Side-chain changes in a minibinder against a HIT family protein

Target, a HIT family protein from a Chloroflexota bacterium: MRSSSNHLSNFSHSPATYKCPFCSLFESIHNDQPHNLYPDIVFHNNVVAAVISAHQYSNNLGNTLVIPITHIENIYTLPLELATDIVKLTKAVVLSIKQIWDCDGISIRQNNESAGGQDVWHYHVHVTPRYENDDFLSSNRELVSEQQRAEMAYELRFTLEEIWRNT

Starting binder, 80 residues: MSEKRKSLILRLLVRGFIRAQEETGLSIPEQVGSDEIVAALRERFAREIKEEHGIPMEDVREGFDKLVPFLRREAEAARQ

Predicted starting complex, target first:
């Protein structure tokens, strides 16, 4: 069954009063100084950010999100001019993870709509360190402590900043 | 020094700063904002990492001397 053309922009799941956690985080970057330290933020500029995910897979620690600063719900409404910045930062994150954690591989995932696995209504790309026989597709996510996230972020920041300048 | 050795030193130094934060209650920006604390941590981390991992103290100090200016820049940018 083909959808009508007027359905192309109606793939939104976000409530009208949605309080986006990523937007809230990005507002705090400007308002929380300096003792708040952005413990989850690996990199940001005016366009994109890399953030350690609050939920981590126990066999695949280091799951990092690449997120446009502007609130865009999903791929259907993503302006193409942002795609280059997102891909560039995604690549920098991948290279940083490979260098620092020496994983066997990388999975990159972007989920759209609830059936696609999206649970925050703000476009974000998952970059996940992978290991041989890690059973990733069957693994569980767990909320990790702020200290654990801060450690991962600090490990990546220096290397990612260097890679970003050269990318 | 190999890229893997540099990456290991960086990870171990980060863990050192986080441990110091737990011990003292000083955030990493507060730690790197004090020349006295930086000098003490430089020698402490060099000794501890050599003892635990066999890495020469001067290699650890080299990594420390690259990491601290970055952390200071990051802390200063957050204040602006």
């Amino acid at each position: 069954m083909r959808s009508s053309s007027n359905h192309l922009s109606n793939f939104s799941h976000s409530p009208a009063t949605y309080k986006c956690p990523f937007c809230s985080l990005f507002e705090s970057i400007h308002n929380d100084q300096p003792h708040n330290l952005y413990p989850d933020i690996v990199f940001h500029n005016n366009v994109v950010a890399a953030v350690i995910s609050a939920h981590q897979y126990s066999n695949n620690l280091g799951n990092t999100l690449v997120i446009p600063i502007t609130h865009i719900e999903n791929i259907y409404t993503l302006p193409l001019e942002l795609a280059t910045d997102i891909v560039k930062l995604t690549k920098a994150v991948v290279l940083s993870i490979k260098q620092i954690w020496d994983c066997d591989g990388i999975s990159i995932r972007q989920n759209n709509e609830s059936a696609g696995g999206q649970d925050v209504w703000h476009y974000h790309v998952h970059v996940t360190p992978r290991y041989e026989n890690d059973d990733f597709l069957s693994s569980n996510r767990e909320l990790v402590s702020e200290q654990q996230r801060a450690e991962m972020a600090y490990e990546l920041r220096f290397t990612l900043e260097e890679i970003w300048r050269n990318t | 020094m190999s890229e893997k050795r540099k990456s290991l030193i960086l990870r171990l130094l980060v863990r050192g700063f986080i441990r110091a934060q737990e011990e003292t209650g000083l955030s990493i920006p507060e730690q790197v904002g004090s020349d006295e604390i930086v000098a003490a941590l430089r020698e402490r981390f060099a000794r501890e990492i050599k003892e635990e991992h066999g890495i020469p103290m001067e290699d650890v100090r080299e990594g420390f001397d690259k990491l601290v200016p970055f952390l200071r820049r990051e802390a200063e940018a957050a204040r602006q």

The site on the target is mostly helical. One stretch runs from Ala150 to Glu162 and sets the aromatic Tyr154 and Phe158 among several glutamates. Gln99 to Asp102 form another part, along with Asp32, Gln33 and His35. Nothing here is measured by experiment; structures and binding effects alike are computational predictions. Each trial modifies the parent, meaning the best design so far.

Trial 1 makes Arg11→Lys/Ala77→Ser in binder helices 1 and 4. The starting design has no reliable placement on the target, so neither old residue has assignable contacts. As a result of these changes, predicted affinity roughly holds. The placement stays uncertain, and neither conservative substitution is kept.

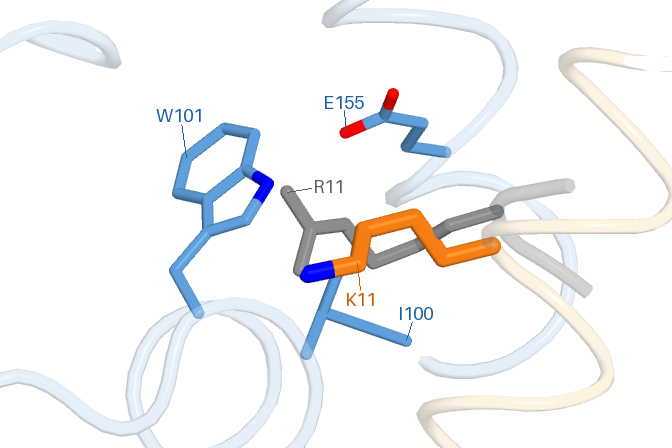
Binder Arg11→Lys with target Ile100, Trp101 and Glu155, showing the old side chain in gray, the new one in orange and target residues in blue. Dashes in these pictures mark polar contacts in a single prediction; some don't hold up in repeat predictions, and the text doesn't count them.

Trial 2 makes Phe70→Ile/Ala77→Thr, both in helix 4 and without known partners. Given this pair, the variant is expected to fall short of the parent in binding the target. It has no dependable pose either. Both new residues are β-branched, which may strain the helix, but their effects cannot be separated.

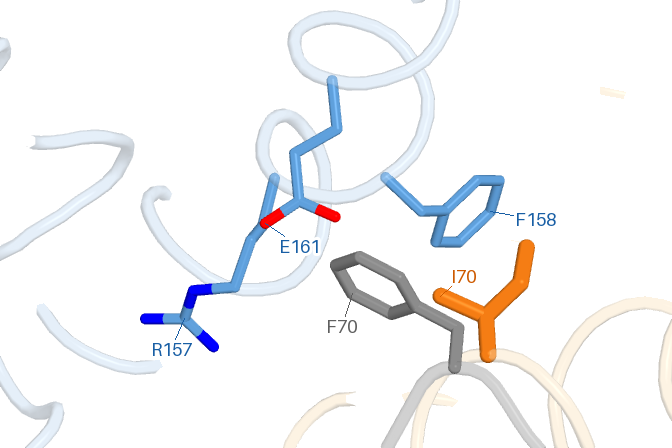
Binder Phe70→Ile with target Arg157, Phe158 and Glu161.

Trial 3 makes Val14→His/Arg79→Gln in helices 1 and 4, where the old contacts are likewise unknown. The pair leaves the design an about equally good binder in the prediction. Adding a polar ring and removing a charge does not settle the docking, and the parent stays.

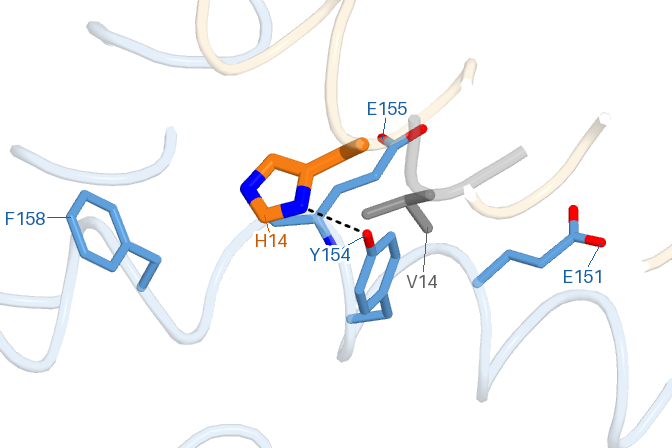
Binder Val14→His with target Glu151, Tyr154, Glu155 and Phe158.

Trial 4 makes Arg15→Ser, shortening a helix 1 residue with no established partner. If we introduce it, what we see in the model is looser binding. No trustworthy contacts explain this, though losing a positive charge could be costly against an acidic site.

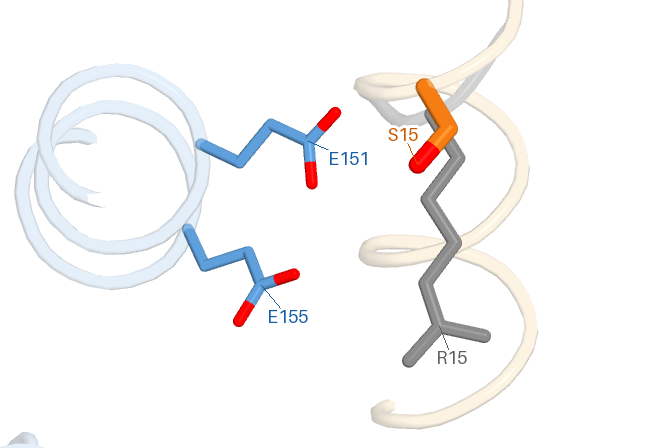
Binder Arg15→Ser with target Glu151 and Glu155.

Trial 5 makes Lys66→Val in helix 4, where the lysine's contacts are undetermined. As a result, computed affinity decreases. The pose remains unresolved, so valine's poor fit to helices is only a possible reason.

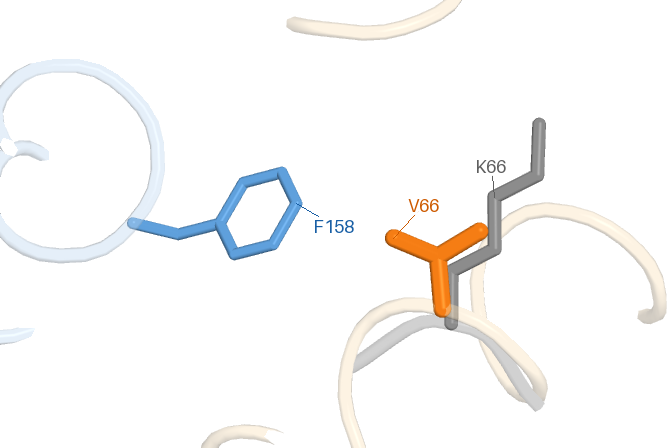
Binder Lys66→Val with target Phe158.

Trial 6 makes Ile28→Tyr/Arg79→Tyr in helices 2 and 4, again with no old contacts to go on. Given the two tyrosines, the variant is expected to bind less well than the parent. It is not placed with confidence, and the loss cannot be pinned on either change.

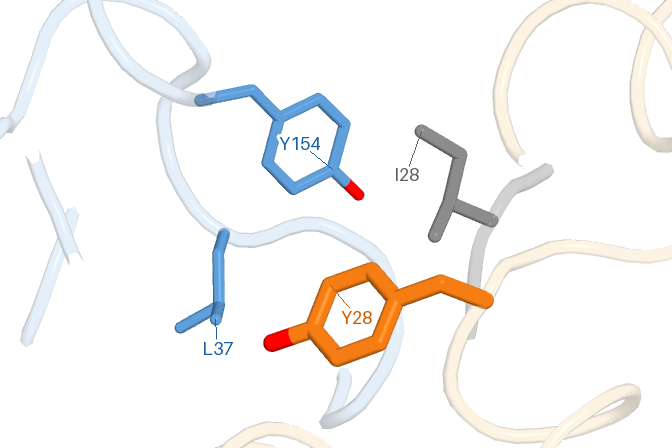
Binder Ile28→Tyr with target Leu37 and Tyr154.

Trial 7 makes Val14→Ile, adding one carbon to a helix 1 side chain whose partners are unclear. This leaves the design a binder of about the same predicted strength. No definite pose emerges, and the starting design remains the parent.

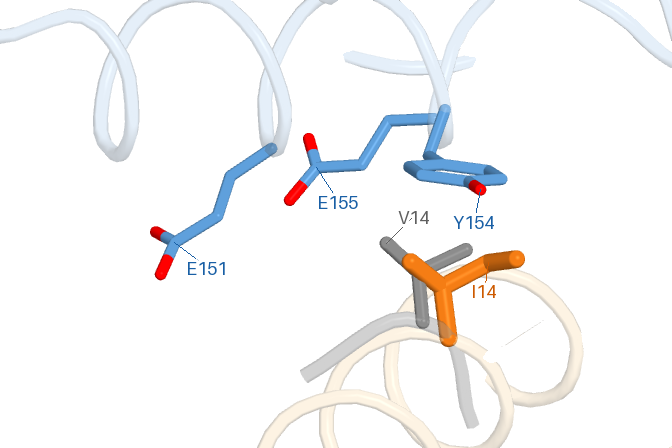
Binder Val14→Ile with target Glu151, Tyr154 and Glu155.

Trial 8 makes Ile18→Phe in helix 1, where the isoleucine has no assignable contacts. If we introduce it, the model shows far tighter binding. The new ring packs against target Gln147, Ala150, Glu151 and Tyr154. A broad aromatic face probably covers this patch of helix better than a branched aliphatic group, giving the binder an anchor. This variant becomes the parent.

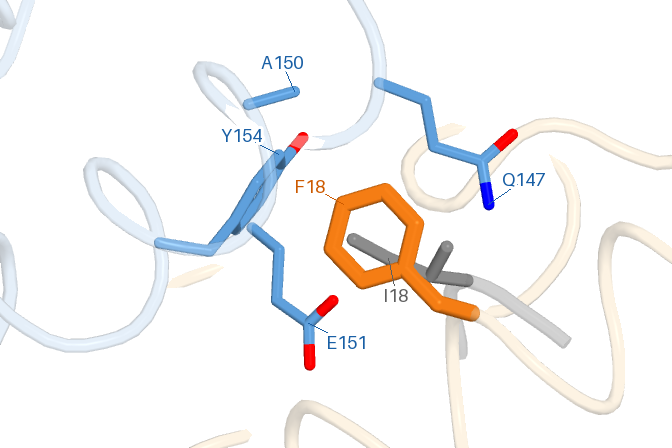
Binder Ile18→Phe with target Gln147, Ala150, Glu151 and Tyr154.

Trial 9 makes Ser7→Gly in helix 1. The serine hydrogen-bonds to the backbone of target Gln99 and rests against target Ile100. As a result of the change, predicted affinity increases. Glycine only grazes those residues, but binder Lys4 now packs against target Asp102, and binder Leu10 against target Ile100. Binder Arg11 loses its packing with that isoleucine, and binder Glu22 its hydrogen bond to target Gln147. Removing the side chain may let the helix seat more favorably, enough to offset glycine's usual cost in a helix. The change is carried forward.

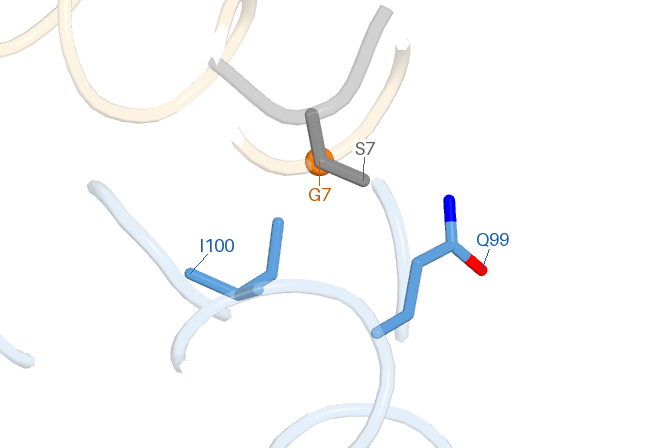
Binder Ser7→Gly with target Gln99 and Ile100.

Trial 10 makes Val14→Ile/Lys66→Leu. The valine lies against target Tyr154 and Glu155, while the lysine just brushes target Phe158. Given both changes, the variant is expected to surpass the parent in binding. Ile14 keeps the valine's partners, and Leu66 packs against target Phe158. Binder Lys6 gains a salt bridge to target Glu162, and binder Arg11 regains its packing with target Ile100. Packing is lost between binder Lys4 and target Asp102, and between binder Phe18 and target Gln147.

Leucine plausibly offers the target ring a nonpolar partner with more reach and better helix compatibility than the valine of trial 5. Val14→Ile alone makes little difference in trial 7, but that parent has no settled pose, so neither change can take sole credit here. Both pass into the new parent.

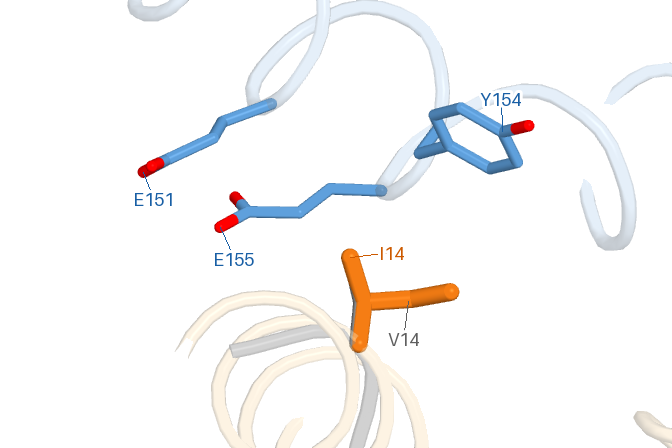
Binder Val14→Ile with target Glu151, Tyr154 and Glu155.

Trial 11 makes Gly7→Arg, where the glycine has only glancing contact with target Gln99 and Ile100. The change leaves the design a far weaker binder by prediction. Arginine packs against both residues and hydrogen-bonds to the Gln99 backbone. However, binder Glu3 loses a hydrogen bond to target Gln99, binder Lys4 its salt bridge to target Asp102, and binder Leu10 its packing with target Ile100. The long side chain seems to make its own contacts at its neighbors' expense, and the parent keeps glycine.

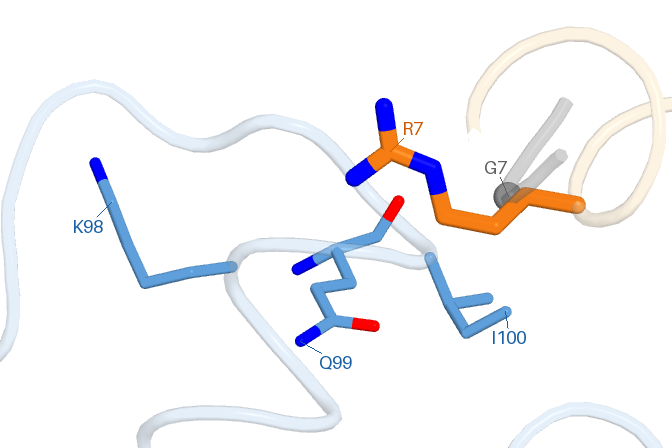
Binder Gly7→Arg with target Lys98, Gln99 and Ile100.

Trial 12 makes Leu26→Arg in a binder loop, where the leucine has no lasting contact with the target. If we introduce it, what we see is essentially steady modelled binding. Arginine finds no regular partner either, which probably explains why such different chemistry matters so little. The parent is unchanged.

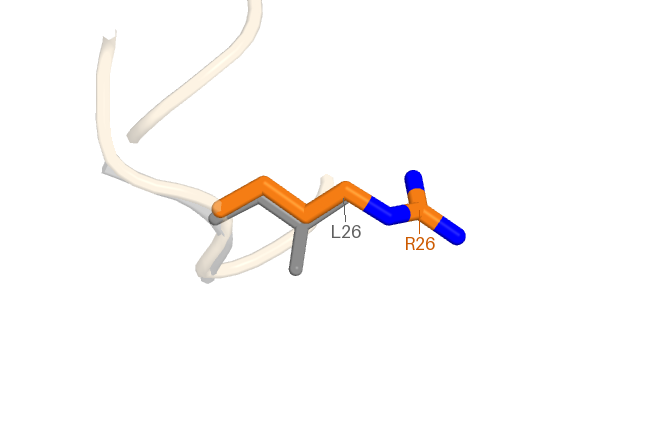
Binder Leu26→Arg, with no target residue close enough to be drawn.

Trial 13 makes Gly7→Arg/Arg11→Lys. The glycine skims target Gln99 and Ile100, while the old arginine hydrogen-bonds to the backbone of target Ile100 and packs against that residue and target Glu155. As a result of the pair, predicted affinity decreases. Lys11 preserves the old arginine's contacts. Arg7 hydrogen-bonds to target Gln99 and Thr159, packs against both and Ile100, and forms a salt bridge with target Glu162.

Yet binder Glu3, Lys4 and Leu10 suffer the same losses as in trial 11, and Glu3 now lies near the like charge of target Glu162. Bulk at binder position 7 again appears to disturb the helix's seating. The drop is smaller than with Gly7→Arg alone, so Lys11 may help accommodate it, but neither change is kept.

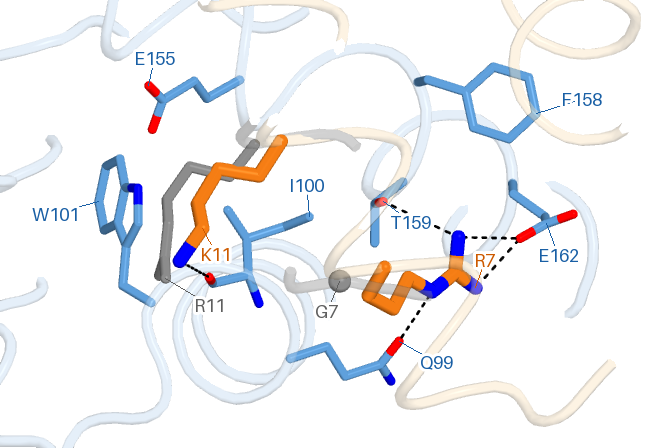
Binder Gly7→Arg/Arg11→Lys with target Gln99, Ile100, Glu155, Thr159 and Glu162 among the residues drawn.

Trial 14 makes Ile49→Leu in helix 3, where the isoleucine does not consistently touch the target. Given this change, the variant is expected to roughly equal the parent in binding. Leucine also stays out of the interface and presumably fills a similar space in the binder. The parent stays.

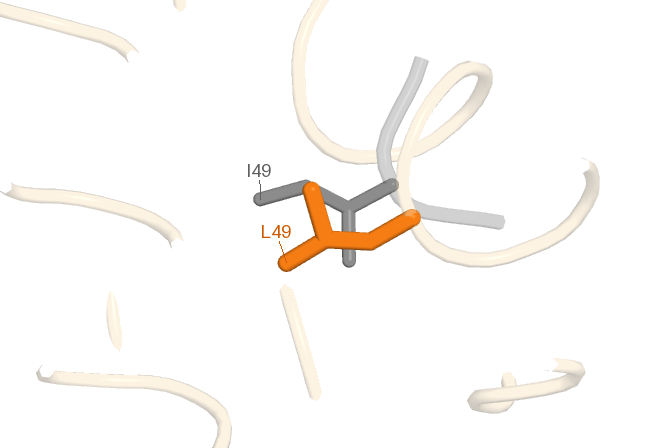
Binder Ile49→Leu, with no target residue near enough to show.

Trial 15 makes Gly7→Arg/Pro69→Ala. The glycine lightly touches target Gln99 and Ile100, and the proline, in helix 4, has no persistent target partner. The pair leaves the design a much weaker binder in the model. Arg7 repeats its contacts from trial 11, and Ala69 makes no steady ones. Binder Arg11 gains a salt bridge to target Glu155, but binder Leu10, Ile14 and Leu67 lose their packing with target Ile100, Glu155 and Phe158, respectively. Arginine alone gives a similarly large predicted loss, so it is the likely cause, and replacing the proline does not rescue it.

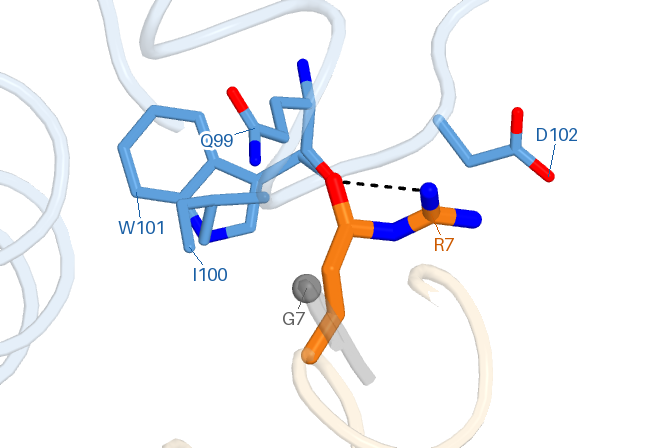
Binder Gly7→Arg with target Gln99, Ile100, Trp101 and Asp102.

The best design overall comes from trial 10 and carries Ser7→Gly/Val14→Ile/Ile18→Phe/Lys66→Leu. It is predicted to bind far better than the start, and its interface is modelled with confidence.

Final binder: MSEKRKGLILRLLIRGFFRAQEETGLSIPEQVGSDEIVAALRERFAREIKEEHGIPMEDVREGFDLLVPFLRREAEAARQ

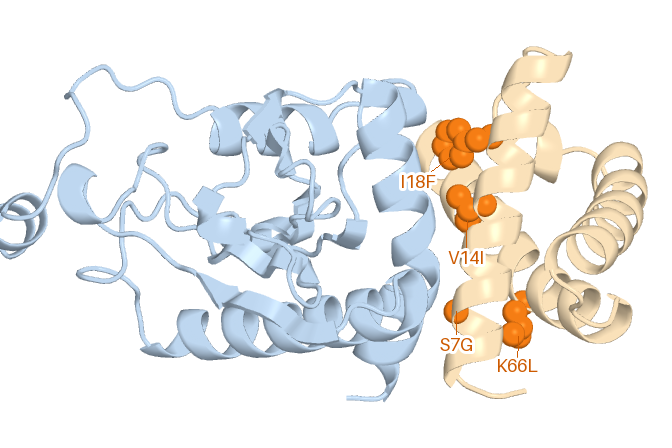
The whole final complex, with the target in pale blue, the binder in pale orange and the side chains that differ from the start as orange spheres.

Against this target, the predictions favor a nonpolar binder face over target Tyr154 and Phe158. The clearest preference is phenylalanine at binder position 18, lying against target Ala150, Glu151 and Tyr154. Binder Ile14, Ile28 and Leu71 also meet that tyrosine, while binder Leu10, Leu66, Leu67 and Phe70 gather around target Phe158. Of these, Ile14 and Leu66 are supported as a pair, and the others mainly by their modelled contacts.

Around that face, the favored design sets positive side chains against acidic ones: binder Lys4, Lys6 and Arg15 pair with target Asp102, Glu162 and Glu155, respectively. Binder Glu3 hydrogen-bonds to target Gln99, and binder Arg11 to the backbone of target Ile100.

At binder position 7, the predictions favor glycine over serine and disfavor every variant carrying arginine, despite the contacts it adds. Serine at binder position 15 and valine at 66 are also disfavored, though only tested without a reliable pose. The swaps at binder positions 26 and 49, outside the interface, offer no predicted gain.